# Fitting a minibinder to a loop-rich site on an SH3 domain-containing protein

How does a small protein grip a surface made largely of polar loops? The target, an SH3 domain-containing protein from Pseudonocardiaceae, presents such a site, with a few aromatic rings among charges, amides and backbone groups. These polar groups already bond well with water, so a binder must offer well-placed partners in exchange.

Target sequence: MESSRIFAALGTVAAVLTWVNPPVAVAEPAGKEVPAAAACRQHAHSAKDPFNNGYPSKGSVPVRSAGPYADCRIDGYIDDSTRLHYHCYTTNDHGNTWTWVRVVGENIAGWVWDNNLKGNGSAVRC

Starting 90-residue minibinder: QFLRFVFKPGQDDGVVANSPIVLTAWVEDDGTVKFLNVTLGGPMTLTEKQKKKLTKLVKKYAKAEKEKDDKKRNRKQKKVRKKMLKVLKQ

A model of the two together, with the target as the first chain:
């Protein structure tokens, strides 16, 4: 029975469950042993790409100003009629590309996942 | 109208790291398509066969833009983008 691995309840399982339930701790000076493990974090960006005729590819697309990650809070939604300036793109720690967009004529800006942008977002890396 | 199509590593299969493919086209009111710029790691020249195929695909993309159902429009345009990438890599 020991060799059959029936002991799925080993401390390993309990430790995994503990880590899956993230602590509500807000103090995370995650120093050197957090290789971009912080789920949400900001990336540098600037208006490098002049393309200002972009649009979301779906009727409701989340915009996240805090960082290019699905774990970052949603600041708002834009739709496929919202004209965008694509500033630049970055690759997050999961290998996905995100574009910093600004709504043309408005004070609304943030990261959008490139699959939610017509043309697949900016052509210029941040 | 002015259309730009960007194909990137991580988002599009078969695109080399740090070498996005960019296709820029102008579509006139009468449906005429002019290709303004194409890059794959650097500037590239489209063959006449590629121009012919891409002209049809850009027109399909622009036509699909008029579809009001988001899900149907996105599916049509995603298919067209995949075909564009295949032509660009020939």
């Amino acid at each position: 029975m020991e060799s059959s691995r029936i002991f799925a309840a080993l401390g390993t399982v309990a430790a995994v469950l503990t880590w899956v339930n993230p602590p509500v701790a807000v103090a995370e000076p995650a120093g050197k042993e957090v290789p971009a493990a912080a789920a949400c974090r900001q990336h540098a960006h600037s208006a490098k790409d002049p393309f200002n005729n972009g649009y979301p590819s779906k009727g409701s697309v989340p915009v996240r100003s805090a960082g290019p990650y699905a774990d970052c809070r949603i600041d708002g939604y834009i739709d496929d009629s919202t004209r965008l300036h694509y500033h630049c793109y970055t690759t997050n720690d999961h290998g996905n590309t995100w574009t910093w967009v600004r709504v043309v004529g408005e004070n609304i800006a943030g990261w959008v996942w490139d699959n939610n942008l017509k043309g697949n977002g900016s052509a210029v890396r941040c | 109208q002015f259309l730009r199509f960007v194909f990137k590593p991580g988002q599009d299969d078969g695109v080399v790291a740090n070498s996005p493919i960019v296709l820029t086209a102008w579509v006139e009111d009468d449906g005429t398509v002019k290709f303004l710029n194409v890059t794959l790691g650097g500037p590239m020249t489209l063959t006449e066969k590629q121009k012919k195929k891409l002209t049809k695909l850009v027109k399909k993309y622009a036509k699909a833009e008029k579809e009001k159902d988001d899900k149907k429009r996105n599916r049509k345009q995603k298919k067209v983008r995949k075909k564009m990438l295949k032509v660009l890599k020939q």

All structures here are computed, and the binding verdicts come from those models, not from measurement. Each step alters the template, meaning the best design so far, and is compared with it.

## Step 1

The binder's Pro20, in a loop, grazes target Ala123, and Arg73, in helix 2, grazes target Ser57. Is Pro20→Lys + Arg73→Lys likely to make the binder stickier?

Prediction: No, likely less sticky. The variant has no reliable pose, so contacts cannot show which substitution matters.

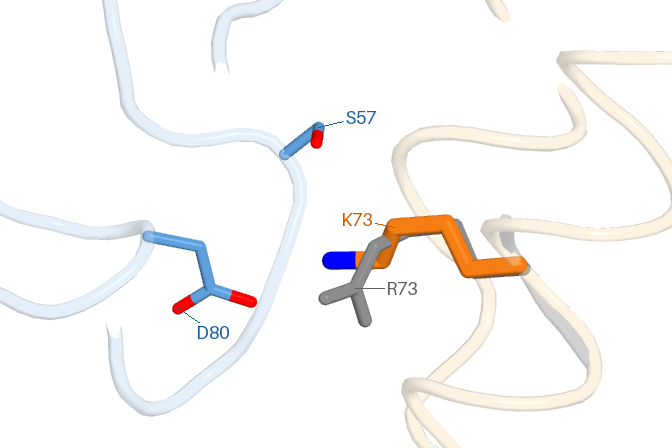
Arg73→Lys near target Ser57 and Asp80, with the old side chain gray, the new one orange and target residues blue. Throughout, dashed lines are the polar contacts of just the one model drawn; the discussion ignores those that don't recur across predictions.

## Step 2

Val22, in strand 2, lightly touches target Ala123. Is Val22→Leu a gain, a loss or neutral for binding?

Prediction: A loss, with no dependable pose. Leucine is larger and less suited to strands than valine, which may disturb the binder's sheet.

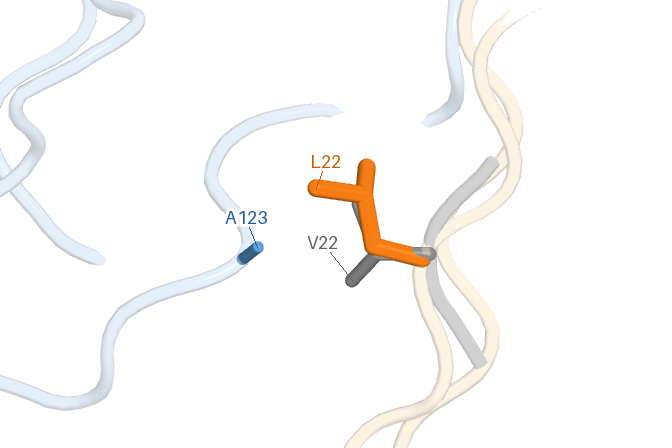
Val22→Leu beside target Ala123.

## Step 3

Lys71 and Gln77, both in helix 2, make no lasting target contact. Does the Lys71→Glu + Gln77→Lys variant bind more tightly than the template?

Prediction: Yes, more tightly, and it becomes the template. Lys77 hydrogen-bonds to the backbone of target Asn115, while Glu71 stays uninvolved. The binder's Gln11 trades packing and a backbone bond at target Thr97 for packing on target Asn120. Lysine's reach plausibly helps, though neither substitution is tested alone.

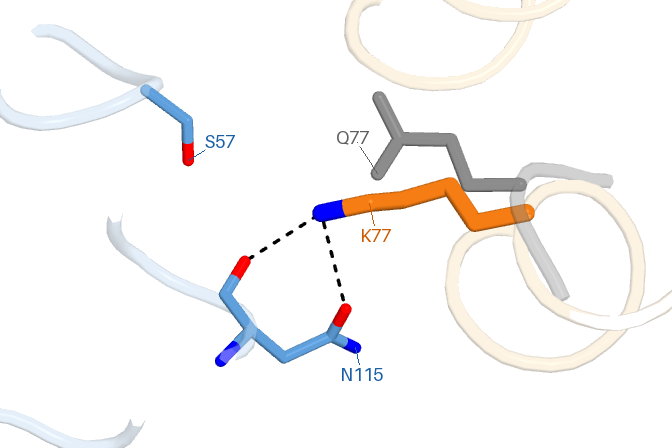
Gln77→Lys with target Ser57 and Asn115.

## Step 4

In strand 1, Phe2 rests on target Phe51 and Phe5 brushes target Gly119. Does Phe2→Met + Phe5→Leu improve affinity?

Prediction: No, affinity is about steady, and the template stays. Met2 lets go of Phe51, while Leu5 packs against Gly119. Either the changes offset each other or the contact between the rings contributes little.

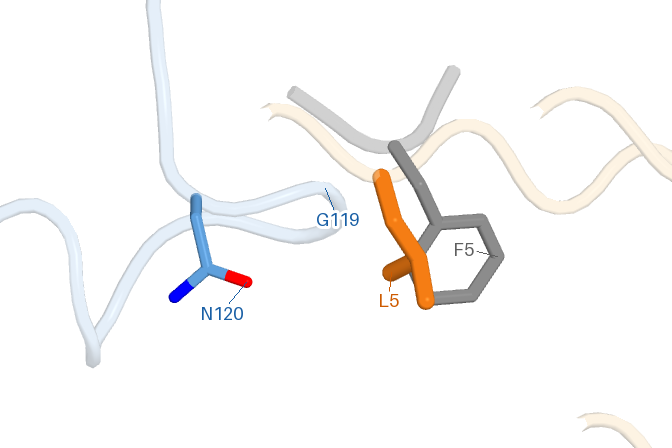
Phe5→Leu with target Gly119 and Asn120.

## Step 5

Gln11, in a loop, hydrogen-bonds to target Thr97 and packs against target Asn120. Glu65, in helix 1, skims target Ser57. Is Gln11→His + Glu65→Asn likely to make the binder stickier?

Prediction: No, likely far less sticky. No credible pose emerges. Both positions lose a long, flexible polar side chain, and either could be responsible.

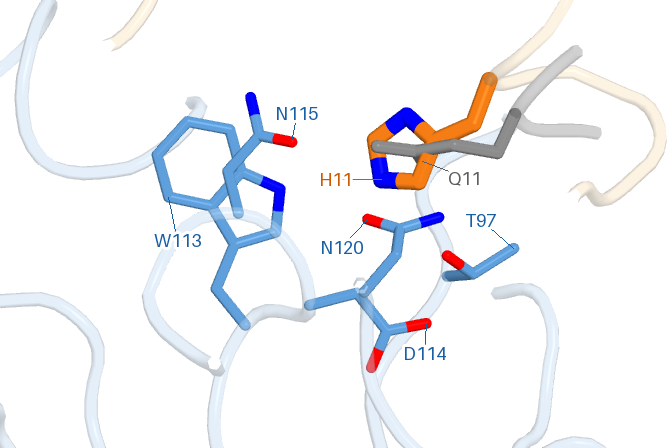
Gln11→His among target Thr97, Trp113, Asp114, Asn115 and Asn120.

## Step 6

Asn74, in helix 2, lies against target Trp113 and hydrogen-bonds to target Asn115. Would you label Asn74→Ala a gain, a loss or neutral?

Prediction: A gain, and the substitution is carried forward. Ala74 packs on both residues. The binder's Asp70 now also meets Trp113, and its Arg73 hydrogen-bonds to target Asn116, though Gln11 stops packing on target Asn120. A small, helix-favoring residue probably lets the helix settle closer, repaying the lost hydrogen bond.

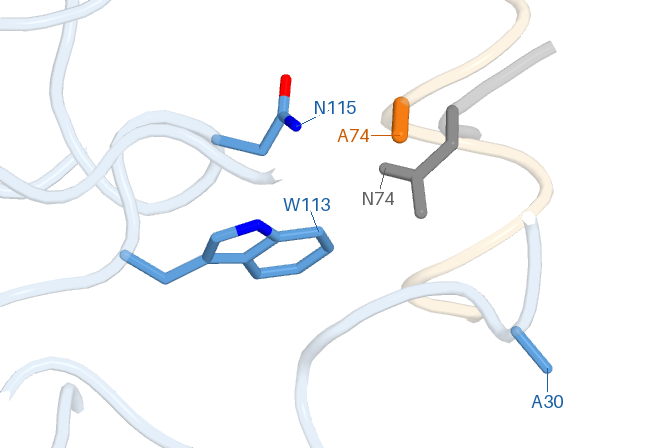
Asn74→Ala with target Ala30, Trp113 and Asn115.

## Step 7

Lys8, in a loop, packs against target Tyr89 and Thr97, forms a salt bridge with Asp114, and hydrogen-bonds to the backbone of Asn120 and Ser122. The binder's Gln11 hydrogen-bonds to Asn120. Does Lys8→Ser + Gln11→Asn bind more tightly than the template?

Prediction: No, far less tightly, and the pose is uncertain. Serine lacks the length and charge for lysine's network, a likely cause, although shortening Gln11 may contribute.

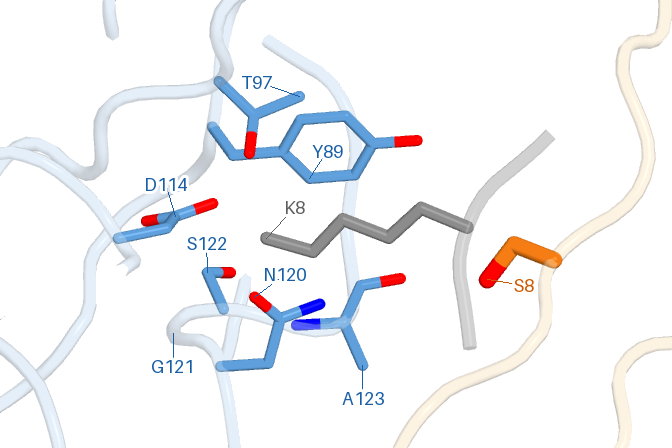
Lys8→Ser with target Tyr89, Thr97, Asp114, Asn120 and Ser122.

## Step 8

Val22 still grazes target Ala123, and Glu65 now packs against target Ser57. Does Val22→Leu + Glu65→Met raise affinity?

Prediction: No, affinity drops sharply, with no trustworthy pose. Leu22 was already unfavorable alone on an earlier template. Removing the carboxylate of Glu65 from polar surroundings may add to the cost.

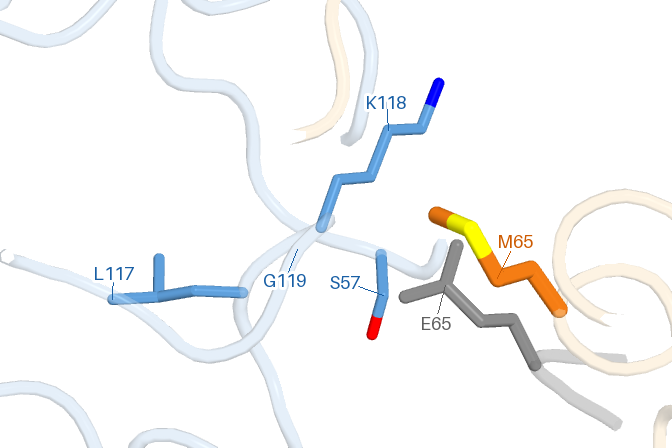
Glu65→Met near target Ser57, Leu117, Lys118 and Gly119.

## Step 9

Phe2 contacts target Phe51, and Ala74 sits against target Trp113 and Asn115. Is Phe2→Tyr + Ala74→Ile likely to give a stickier binder?

Prediction: No, likely less sticky. Tyr2 keeps Phe51 and adds target Asn53, but Ile74 retains only Trp113. The Asp70 and Arg73 contacts gained in step 6 disappear. This suggests that bulk at position 74 props the helix away, though Tyr2 cannot be ruled out.

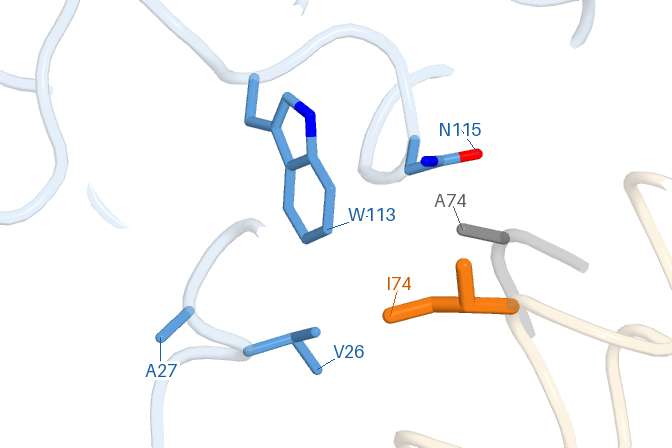
Ala74→Ile with target Val26, Ala27, Trp113 and Asn115.

## Step 10

Gln11 hydrogen-bonds to target Asn120. Does Gln11→Tyr count as a gain, a loss or neutral?

Prediction: A loss. Tyr11 hydrogen-bonds to target Asn115 and packs on it and Asn120, but the binder's Val6 loses its backbone hydrogen bond to Asn120. The ring seems to make its contacts at the expense of the neighboring strand's fit.

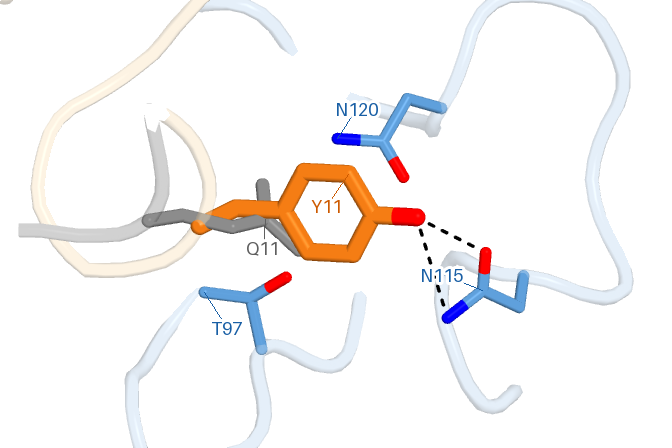
Gln11→Tyr with target Thr97, Asn115 and Asn120.

## Step 11

Lys8 holds the network described in step 7. Asp70, in helix 2, forms a salt bridge with target Lys58 and packs on target Trp113. Does Lys8→Arg + Asp70→Glu bind more tightly than the template?

Prediction: No, less tightly. Both salt bridges survive, and Arg8 hydrogen-bonds to target Thr97 instead of packing on it. The binder's Phe5 and Tyr61 gain contacts with target Gly119, but Val6 loses its backbone pairing there. The longer side chains may nudge the strand out of place.

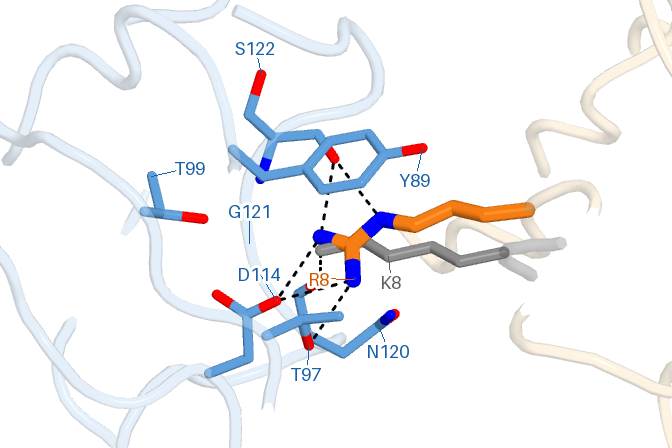
Lys8→Arg with target Tyr89, Thr97, Asp114, Asn120 and Ser122.

## Step 12

Phe5 only brushes target Gly119, and Ser19, in a loop, has no regular target contact. Does Phe5→Ile + Ser19→Gln improve affinity?

Prediction: Yes, affinity improves, and both substitutions join the template. Neither residue gains a contact, so the effect appears indirect. Elsewhere, the binder's Tyr61 packs on Gly119, Glu65 hydrogen-bonds to that glycine's backbone, and Arg73 packs on target Ser57. The helices may be seated better, but the credit cannot be divided.

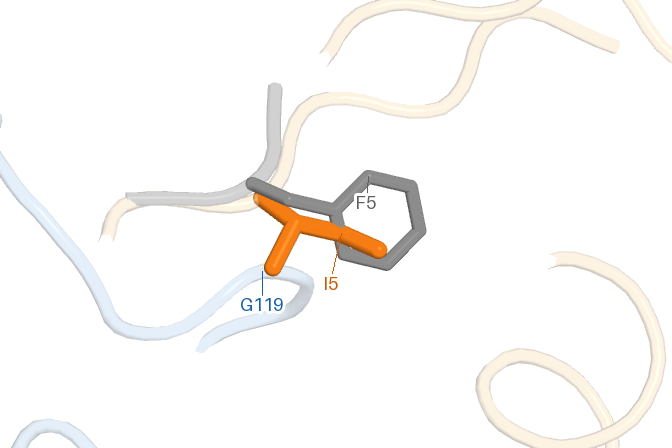
Phe5→Ile beside target Gly119.

## Step 13

Gln1, in strand 1, has no stable target contact. Arg73 packs on target Ser57 and hydrogen-bonds to Asn116 and the backbone of Asn115, despite the nearby positive charge of target Lys58. Is Gln1→Met + Arg73→Lys likely to make the binder stickier?

Prediction: No, likely far less sticky. Met1 remains free, Lys73 bonds only to the Ser57 backbone, and the pose shifts. Lysine probably cannot span the partners that arginine's broad guanidinium group reaches.

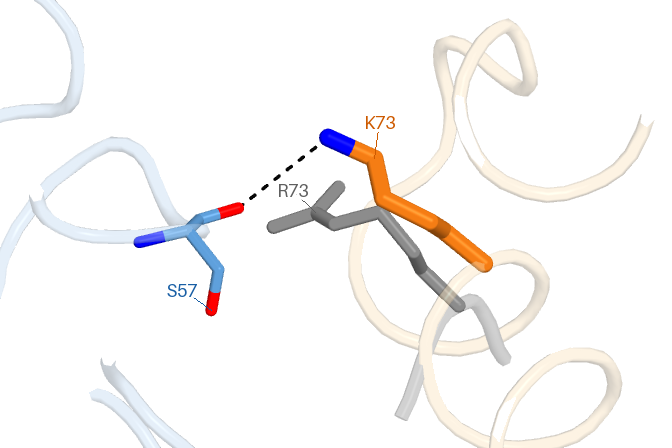
Arg73→Lys beside target Ser57.

## Step 14

Val6, in strand 1, hydrogen-bonds through its backbone to target Gly119 and Asn120 and packs on Ser122 and Ala123. The binder's Asp70 contacts target Lys58 and Trp113. Is Val6→Leu + Asp70→Glu a gain, a loss or neutral?

Prediction: A large loss. Leu6 gives up the Gly119 pairing, and Glu70 exchanges its salt bridge for contacts with target Asn116. The binder moves, and its Arg4 leaves target Asp49 and Phe51. Extra length at either position may spoil a close fit.

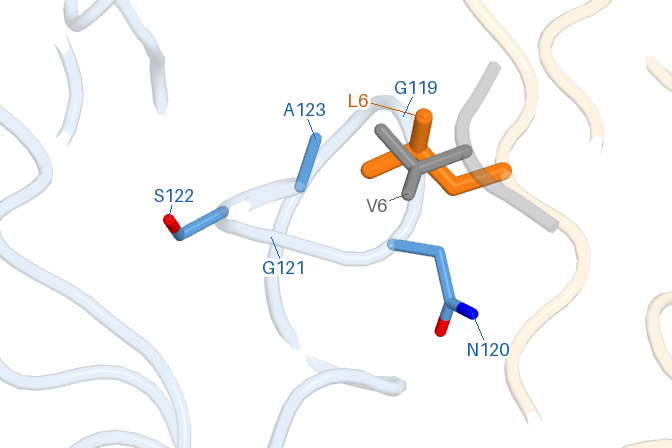
Val6→Leu along target Gly119 through Ala123.

## Step 15

Pro20 grazes target Ala123, while Arg73 links target Ser57, Asn115 and Asn116. Does Pro20→Val + Arg73→Lys bind more tightly than the template?

Prediction: No, far less tightly. Val20 packs on Ala123, but Lys73 hardly reaches Ser57 and the pose changes. The added packing seems a poor exchange for arginine's hydrogen bonds.

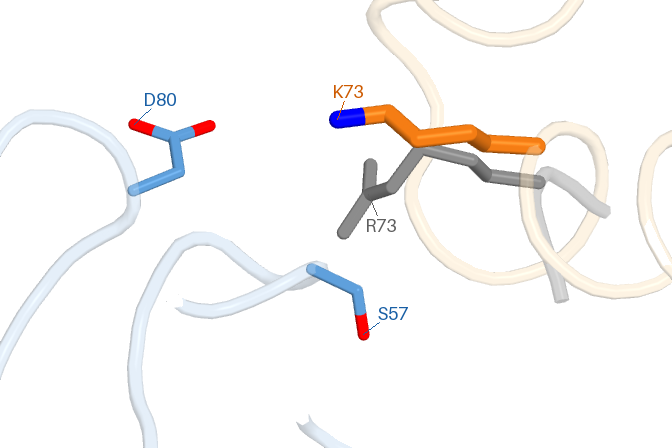
Arg73→Lys near target Ser57 and Asp80.

## Step 16

Lys68, in a loop, makes no persistent target contact, and Arg73 has the same partners as before. Does Lys68→Glu + Arg73→Lys raise affinity?

Prediction: No, affinity falls steeply. Glu68 finds no partner. Lys73 hydrogen-bonds to target Ser57 and stays near target Lys58, but misses both asparagines. It apparently keeps the repulsion without the bonds that offset it.

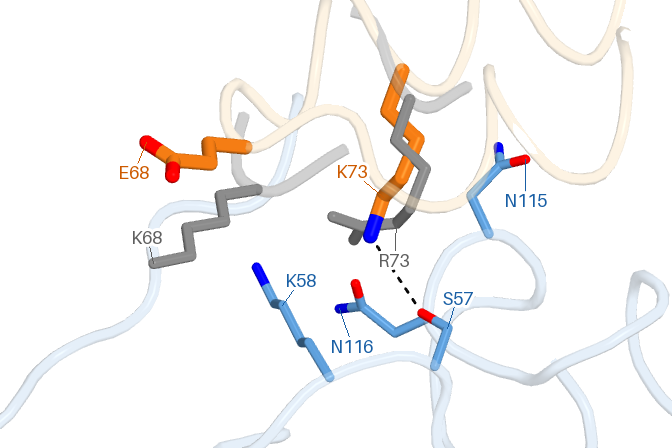
Lys68→Glu + Arg73→Lys with target Ser57, Lys58, Asn115 and Asn116.

## Step 17

Val6 lies along the target's Gly119 to Ala123 loop, and Asp12, in a binder loop, skims target Asn120. Is Val6→Leu + Asp12→Asn likely to give a stickier binder?

Prediction: No, likely far less sticky, with no reliable pose. Leu6 is shared with step 14, which suggests that compact valine suits this strand better, although leucine is never tried alone.

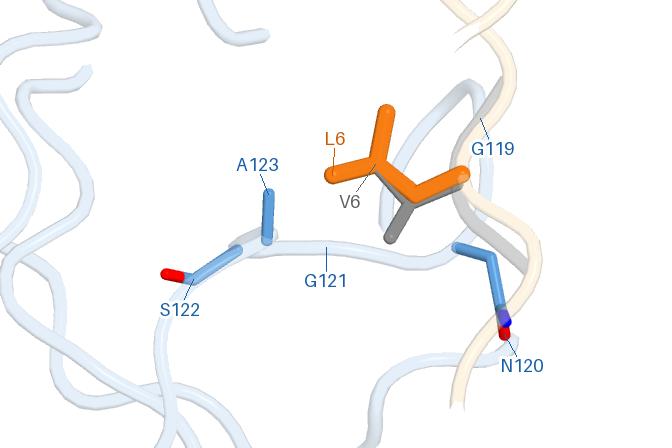
Val6→Leu next to target Gly119 through Ala123.

## Step 18

Glu65 packs on target Ser57 and Lys118 and hydrogen-bonds to Ser57 and the Gly119 backbone. Arg73 links target Ser57, Asn115 and Asn116. Which label fits Glu65→Ala + Arg73→Lys: gain, loss or neutral?

Prediction: A large loss. Ala65 loses touch with the target, Lys73 bonds only to the Ser57 backbone, and the binder shifts. Each helix loses a polar anchor, which probably loosens both.

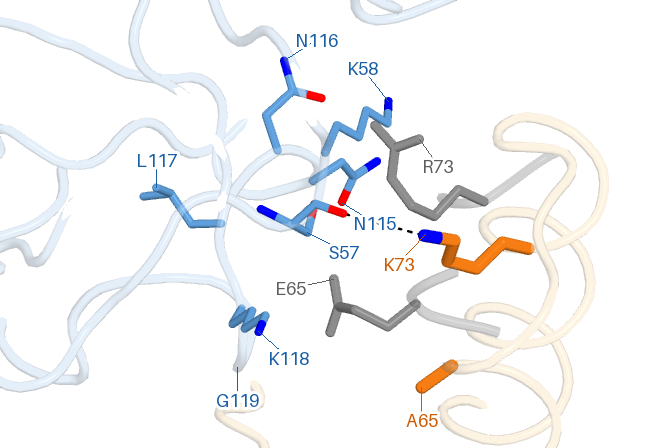
Glu65→Ala + Arg73→Lys with target Ser57, Lys58 and Asn115 through Gly119.

## What this target wants from a binder

The best design is the template from step 12, carrying Phe5→Ile + Ser19→Gln + Lys71→Glu + Asn74→Ala + Gln77→Lys. Its interface is modelled with confidence, and it is predicted to bind far better than the starting design.

Final sequence: QFLRIVFKPGQDDGVVANQPIVLTAWVEDDGTVKFLNVTLGGPMTLTEKQKKKLTKLVKKYAKAEKEKDDEKRARKKKKVRKKMLKVLKQ

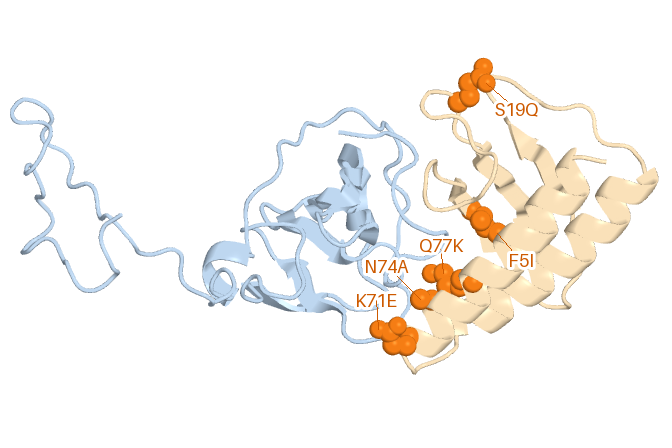
The final complex, with the target pale blue, the binder pale orange and side chains that differ from the start as orange spheres.

Along the binder's first strand and the following loop, the predictions favor compact Val6, pairing backbones with target Gly119, and long, positive Lys8, reaching target Asp114 and nearby backbone groups. Flexible, polar Gln11 ends up at target Gly95 and Thr97. Arg4, never varied, supplies a charge for target Asp49 and packs on Phe51.

On helix 1, they favor Glu65 bridging target Ser57 and Gly119, with Tyr61 packed on that glycine. On helix 2, they favor short, acidic Asp70 opposite target Lys58, small Ala74 against target Trp113, and Arg73 and Lys77 donating hydrogen bonds to the target's Asn115 to Leu117 loop.

The predictions disfavor leucine at binder positions 6 and 22, rings at 11, bulk at 74 and removal of the carboxylate at 65. Even charge-preserving substitutions at 8, 70 and 73 appear only in designs predicted to bind less well. Most of this evidence comes from paired substitutions, but it suggests that side-chain length and shape matter here as well as charge.